# Designing a minibinder for a surface-adhesin protein E-like domain

The target is a surface-adhesin protein E-like domain-containing protein from a Comamonadaceae bacterium, and the sequence shown may be just one domain of it.

Target sequence: MLAALALALGAGTVNAAAEWFTIVGDPRDPAVDTVQVDPTSIMGVGDLKLFKLRVNRQATRQNPRGVKFRSFESIAEVDCDRKAARYVRTQFYEAPLWQSSSTAVDYGTTTDSPMVFRAMEPNPADRIIRAVCTYR

Starting binder, 78 residues: ELERALRILRRLAEEYGVEGELLSPDFDMNEFAEAVRIYRERERGISEEELARLLSRKYGYSERFIRVLFRAAEEARR

Folding the sequences together gives this model.
């Protein structure tokens, strides 16, 4: 009885930890470009919607300060009238699949960092914006 | 040189208010290097304005950011 209860509780805890929905790719494969959104994170703030996403890139990328990363997790906001999104805050990871965190960047309200997923085919930006804007 | 162009780009991007594109997780050094190369090897018949539109469509950066990139690439030659 205790072992069965522990297994059931363990399964429930794992399911409650994150609700990542895959838009493109495979979240278990470090060699594939993957984009996931957390639909439970979607919320309206004025005329905008905020949501969380995470991205794995099949190759290491490097920002202009020399920080190398393979994956990142972000809060983004969507303007559904303009059908455009921007990053609000990003946590970079040096390893694939959201491992080995490094620096974070806060874009605030004054820095325009568009969410466009460069060099990713098929490009998921429009699909994500539609999904967030029609959610619920 | 690419490193010099990048240093200048960081300065100019702040000056012209396009640092967000530079700080974006969508920015990549390989795309930057290719854009600099395309600018430097461009045919004489293409205006900077036309080239900026083409690279903006190709990479998804704003035309304003691409023009700042051109300024950085040109200043780095000196």
């Amino acid at each position: 009885m205790l072992a069965a209860l522990a297994l059931a509780l363990g399964a429930g805890t794992v399911n409650a930890a994150a609700e990542w929905f895959t838009i493109v790719g495979d979240p278990r494969d470090p060699a594939v470009d993957t984009v996931q959104v957390d639909p439970t994170s979607i919320m309206g703030v004025g005329d905008l919607k905020l949501f969380k996403l995470r991205v794995n890139r099949q190759a290491t990328r490097q920002n202009p300060r020399g920080v190398k990363f393979r994956s990142f997790e972000s809060i983004a906001e969507v303007d559904c009238d303009r059908k455009a999104a921007r990053y609000v805050r990003t946590q970079f990871y040096e390893a694939p699949l959201w491992q080995s965190s490094s620096t974070a960047v806060d874009y605030g309200t004054t820095t325009d960092s568009p969410m466009v997923f460069r060099a990713m085919e098929p490009n998921p930006a429009d699909r994500i914006i539609r999904a967030v804007c029609t959610y619920r | 040189e690419l490193e010099r162009a990048l240093r200048i780009l960081r300065r100019l991007a702040e000056e012209y208010g396009v640092e967000g594109e530079l700080l974006s997780p969508d920015f990549d050094m390989n795309e930057f290097a290719e854009a600099v190369r395309i600018y430097r090897e461009r045919e004489r018949g293409i205006s900077e304005e036309e080239l900026a539109r083409l690279l903006s469509r190709k990479y998804g950066y704003s035309e304003r950011f691409i023009r700042v990139l051109f300024r950085a690439a040109e200043e780095a030659r000196r």

The site combines strands bearing the target's R57, R61, Q62, F72, Y87, T90 and F92 with loops that include P64, Y107 and the stretch from T111 to M120. Nothing here rests on binding measurements: every structure and every effect is a prediction.

Each round alters the incumbent, the best design so far, and is compared with it. Changes always refer to binder positions.

## Round 1

What does L23N, in the binder's second helix, do?

It is expected to enhance affinity greatly, and it gives the new incumbent. Leucine offers only a backbone hydrogen bond to the target's Y107. Asparagine instead rests against T111 and S113 and hydrogen-bonds to the backbone of D112, so a small amide seems to suit this polar loop. The binder's D26 also gains a salt bridge to the target's R57, while the binder's L6 and L22 ease away from P64.

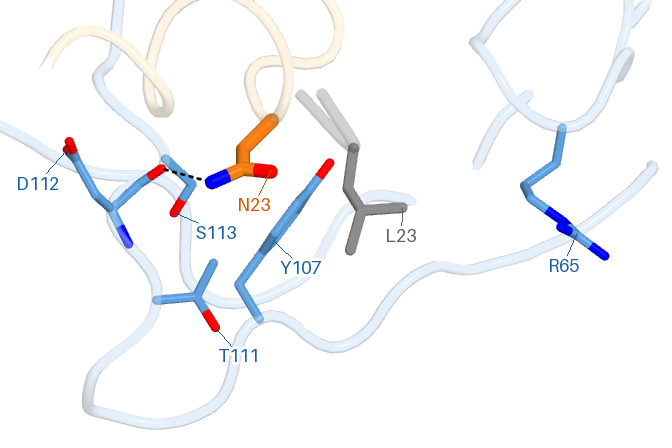
L23N beside the target's Y107, T111, D112 and S113, with the old side chain gray, the new one orange and target residues blue. In every panel, a dashed line is a polar contact in that particular model; some don't hold up in repeat predictions, and the text doesn't count them.

## Round 2

How does D28T, in the loop after the second helix, fare?

It scores far below the incumbent. Aspartate lies against the target's R61 and hydrogen-bonds to the backbone of Q62. Threonine keeps the R61 contact but loses the bond. Giving up both that bond and a negative charge beside an arginine may explain the drop.

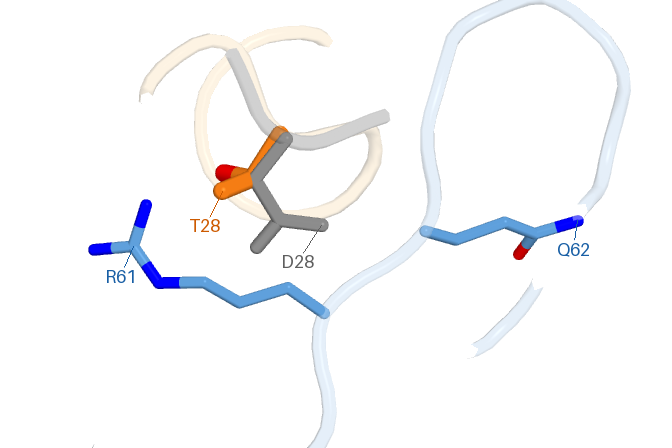
D28T with the target's R61 and Q62.

## Round 3

What follows from E19D and N23D together, both in the second helix?

The pair is computed to be strongly unfavorable. The binder shifts, and both new aspartates form salt bridges with the target's R65. Position 23 gives up T111, D112 and S113, while the binder's E21 ends up near the like-charged D112. The new salt bridges apparently cannot repay these costs, though neither change is tested alone.

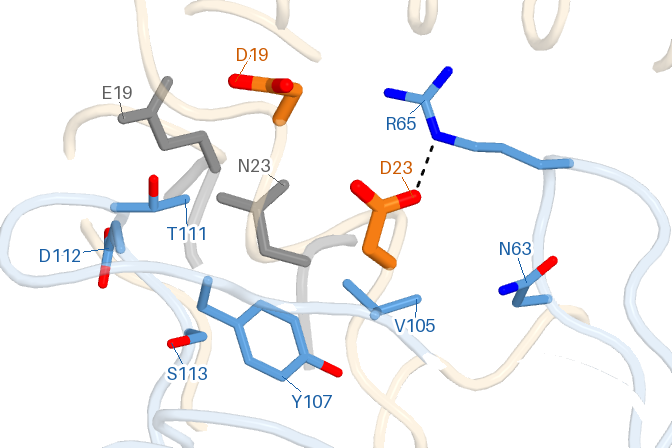
N23D and E19D with target residues including R65, Y107 and D112.

## Round 4

What is the effect of P25W, in the loop after the second helix?

It is predicted to be very harmful. Proline nestles among the target's F72, Y87, T90 and F92, whereas the tryptophan variant cannot be placed reliably. A compact ring probably fits this largely aromatic patch better than a bulky one, and proline may also hold the loop in shape.

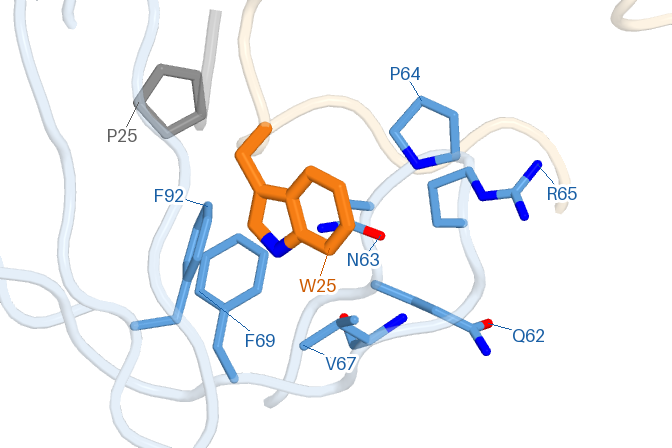
P25W laid onto the earlier pose, near the target's P64, F69 and F92.

## Round 5

How do N30D, in the third helix, and Y61F, in the loop after the fourth, compare with the incumbent?

Together they score far below it. The binder's N30 only grazes the target's T60, R61 and Q62, and aspartate makes no lasting contact there. At binder position 61, either ring leans on the target's R118. These small differences do not explain so large a loss.

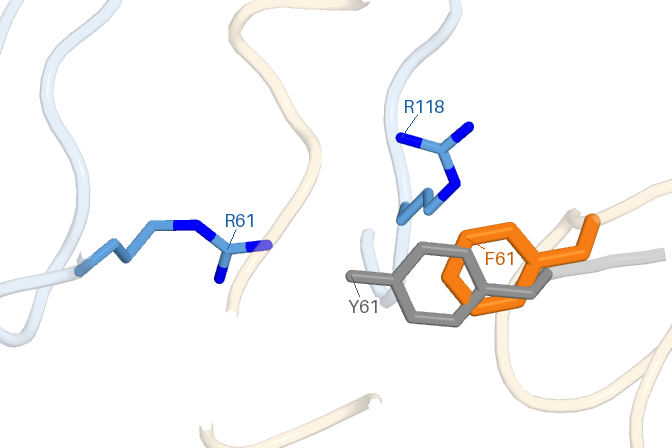
The binder's Y61F with the target's R61 and R118.

## Round 6

What happens with E21V and N23M in the second helix?

They are expected to reduce affinity sharply. Valine forfeits glutamate's salt bridge to the target's R118 and lies against D112 instead. Methionine loses the hydrogen bond to D112 and settles by R65 and V105 as the binder shifts. Both changes remove polar anchors, and either could be responsible.

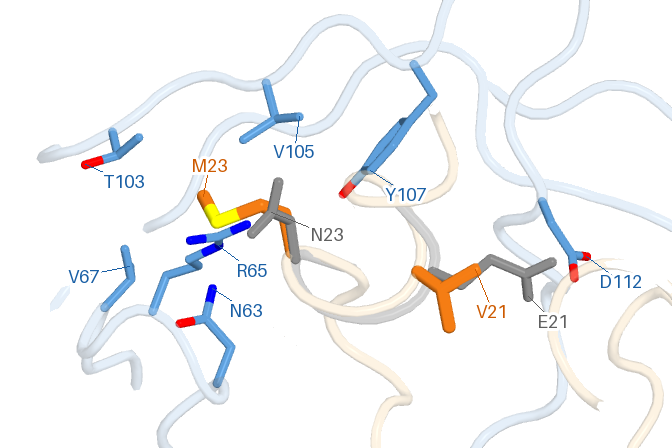
N23M and E21V, with the old binder laid onto the new pose, near the target's R65, V105, Y107 and D112.

## Round 7

What does N23H do on its own?

It is computed to be unfavorable. Histidine preserves the contacts with the target's T111, D112 and S113 and adds a backbone hydrogen bond to Y107. However, the binder's P25 loses touch with T90, and its E21 loses a backbone bond to R118. The larger ring may nudge its neighbors out of place.

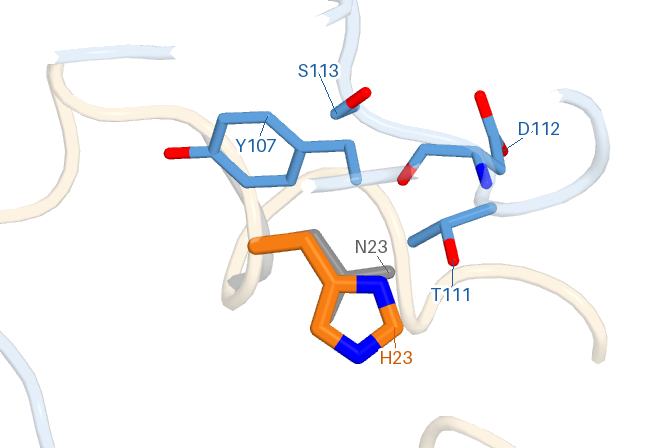
N23H with the target's Y107, T111, D112 and S113.

## Round 8

How do D26E, in the loop after the second helix, and K58R, in the fourth helix, fare?

The combination is expected to hurt. Glutamate keeps most of aspartate's contacts, including the salt bridge to the target's R57, but loses the one to R118. The binder's S24 also drops its hydrogen bond to the target's P114 backbone. Position 58 goes from brushing A119 to having no steady partner. The longer acid may fit less well, but its effect is not isolated.

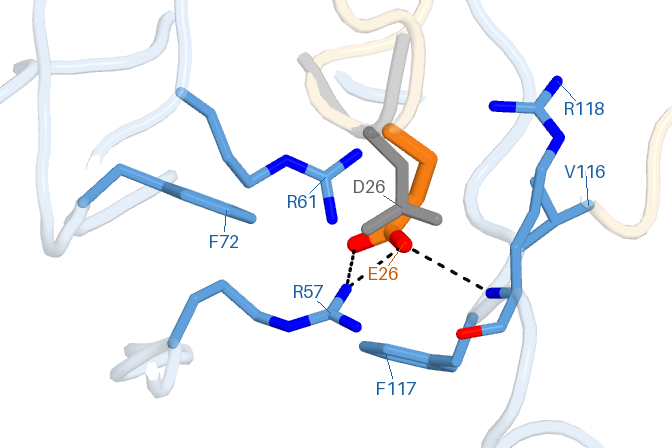
D26E with target residues including R57, R61, F117 and R118.

## Round 9

What comes of pairing L6V, in the first helix, with D26M?

The pair is predicted to be helpful, and both changes enter the incumbent. Position 6 skims the target's P64 before and after. Methionine at 26 surrenders the salt bridges to R57 and R118, keeps the backbone hydrogen bond to R61, and lies against F72 and F117. The binder's L22 also returns to P64. A flexible nonpolar chain against aromatic rings plausibly outweighs the lost charge pairs, although L6V may share the credit.

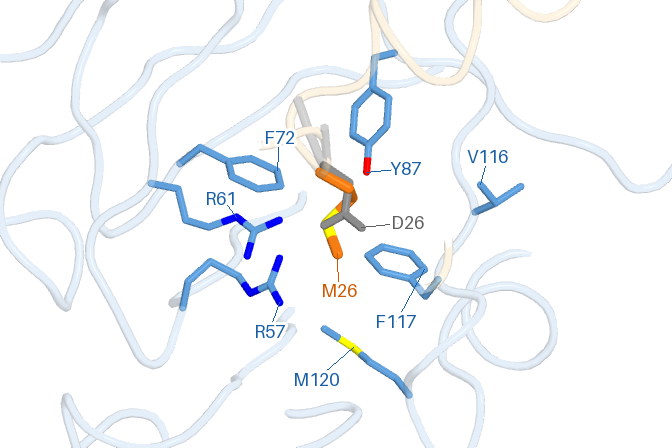
D26M with target residues including R57, R61, F72 and F117.

## Round 10

What is the effect of M29F, in the third helix?

It scores below the incumbent. Both residues make a backbone-to-backbone hydrogen bond with the target's Q62 and rest against that residue, but only methionine also reaches N63 and P64. Its flexible chain likely follows this surface better than a rigid ring can.

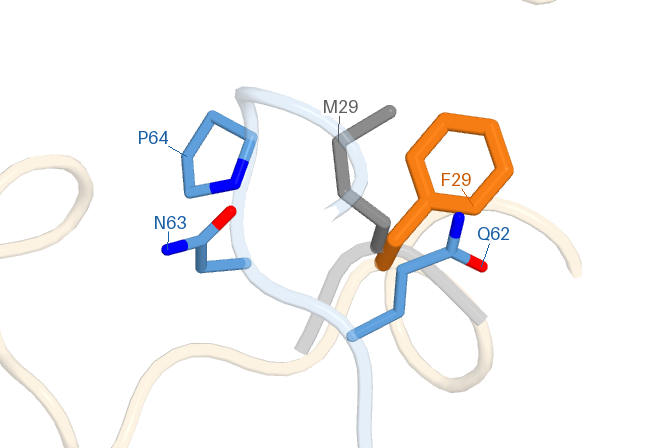
M29F with the target's Q62, N63 and P64.

## Round 11

What happens when Y59M, in the fourth helix, accompanies Y61F?

The two are expected to hurt badly, and the variant has no dependable pose. The binder's Y59 only brushes the target's A119, and its Y61 is barely in reach of the target's R61 and R118, so the contacts offer little explanation. The tyrosines may support the binder's own fold. Y61F also appears in round 5, but never alone.

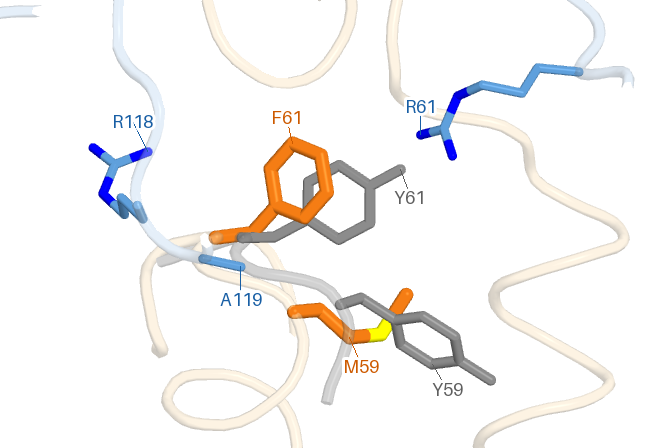
Y61F and Y59M laid onto the earlier pose, near the target's R61, R118 and A119.

## Round 12

How do R10E, in the first helix, and E21D, in the second, fare?

They are computed to be unfavorable. Position 10 stays at the fringe near the target's P64, now also grazing R65, and aspartate at 21 retains the salt bridge to R118. The contacts are too similar to account for the result.

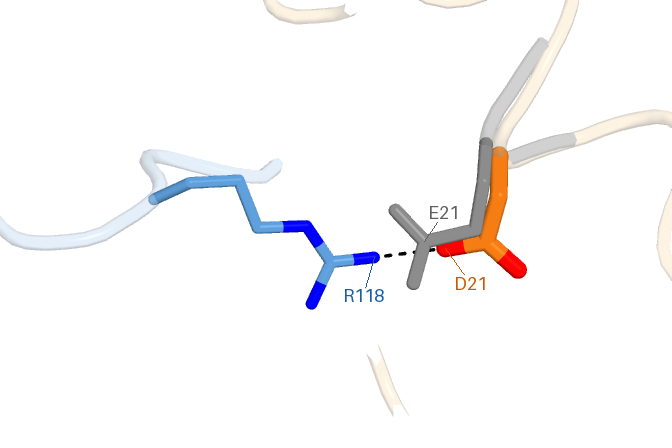
E21D with the target's R118.

## Round 13

What does A73G, in the fifth helix, do?

It scores above the incumbent and is carried forward. Neither alanine nor glycine has a stable contact with the target. Elsewhere, the binder's E19 loses contact with the target's D112, and its N23 with S113. Nothing here explains the gain, which may be indirect.

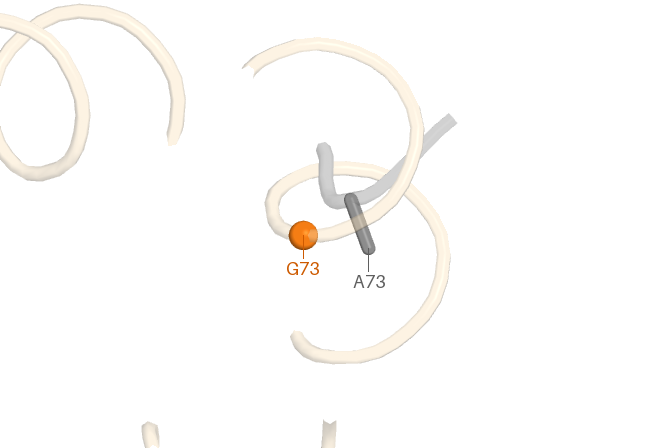
A73G, with no target residue close enough to be drawn.

## Round 14

What follows from the loop change D28L?

It is predicted to be very harmful. In the incumbent, aspartate forms a salt bridge with the target's R61 and a hydrogen bond to the Q62 backbone. Leucine's side chain can make neither, and the binder adopts a different pose with leucine against the target's F21. This suggests that D28 helps fix where the binder sits.

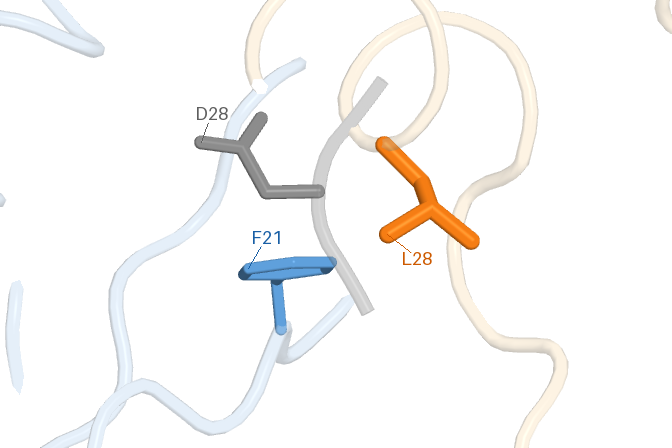
D28L with the target's F21, the old binder laid onto the new pose.

## Round 15

How do S24W and P25Y, neighbors in the same loop, compare with the incumbent?

They score far below it, and the binder's placement becomes uncertain. Serine lightly touches the target's Y87 and Y107, while proline occupies the patch around F72 and F92. Two large rings probably crowd this space. That agrees with round 4, though the changes cannot be separated.

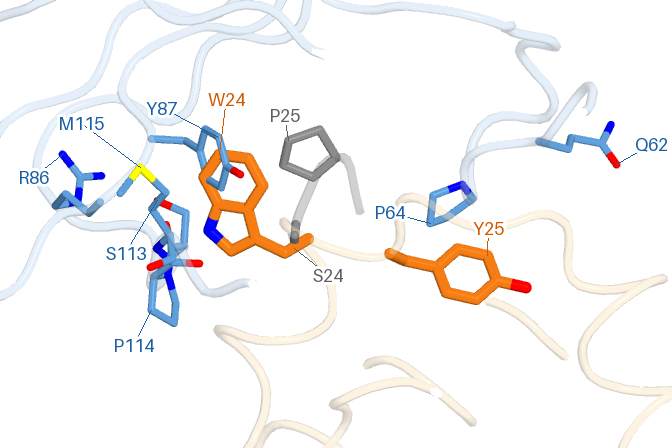
S24W and P25Y laid onto the earlier pose, near the target's P64, Y87 and P114.

## Round 16

What is the effect of D28N?

It is expected to reduce affinity greatly, leaving no trustworthy pose. Asparagine is nearly the same size as aspartate and can hydrogen-bond, but it lacks the charge for a salt bridge with the target's R61. Taken with threonine and leucine, it points to negative charge as the likely requirement.

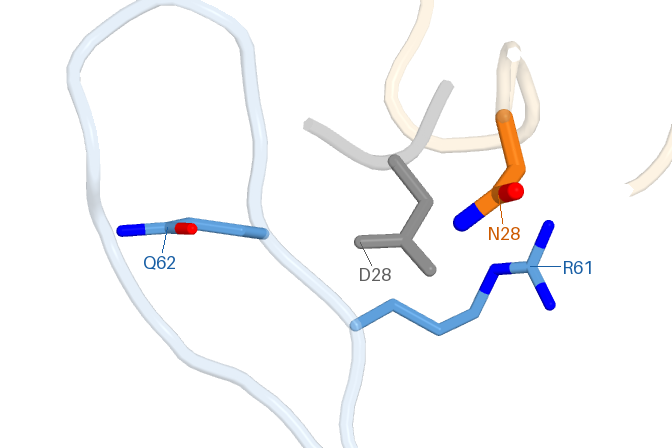
D28N with the target's R61 and Q62.

## Round 17

What comes of E19L, in the second helix, with E31R, in the third?

The pair is computed to be highly unfavorable, and no convincing pose emerges. The binder's E19 is only marginally in contact with the target's D112, whereas its E31 forms a salt bridge with R61. Arginine at 31 would turn that attraction into repulsion. This is a likely cause, although E19L may contribute.

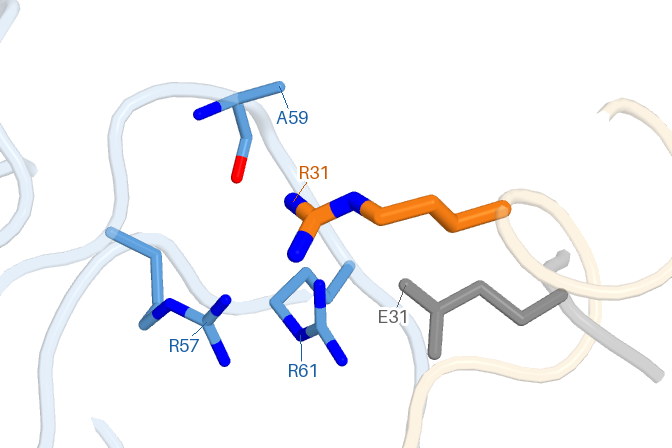
E31R laid onto the earlier pose, near the target's R57, A59 and R61.

## The best design

The overall best comes from round 13 and carries L6V, L23N, D26M and A73G. It scores far above the starting design, and its interface is predicted with confidence.

Final sequence: ELERAVRILRRLAEEYGVEGELNSPMFDMNEFAEAVRIYRERERGISEEELARLLSRKYGYSERFIRVLFRAGEEARR

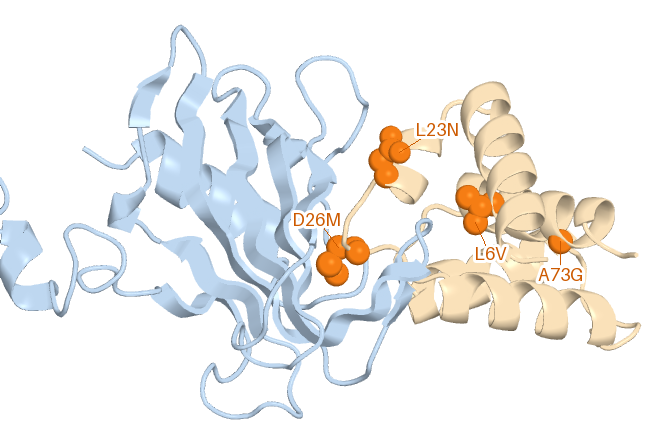
The final complex, with the target pale blue, the binder pale orange and side chains that differ from the start as orange spheres.

## What this target wants

The predictions favor an interface carried by binder positions 21 to 31. The clearest preferences come from single changes: asparagine at 23 for the backbone of the target's D112, proline at 25 for the patch of F72, Y87, T90 and F92, aspartate at 28 for R61 and Q62, and methionine at 29 along Q62 and P64.

Paired changes lend weaker support to methionine at 26 against the target's F72 and F117, and to glutamates at 21 and 31 facing R118 and R61 respectively. The binder's V6, L22 and F27 add nonpolar cover around the target's P64. Glycine at 73 is favored for reasons the contacts do not reveal.

The predictions argue against bulky rings at binder positions 25 and 29, larger side chains at 23, and a neutral residue at 28. More tentatively, they discourage a positive charge at 31 and replacing the binder's Y59 or Y61.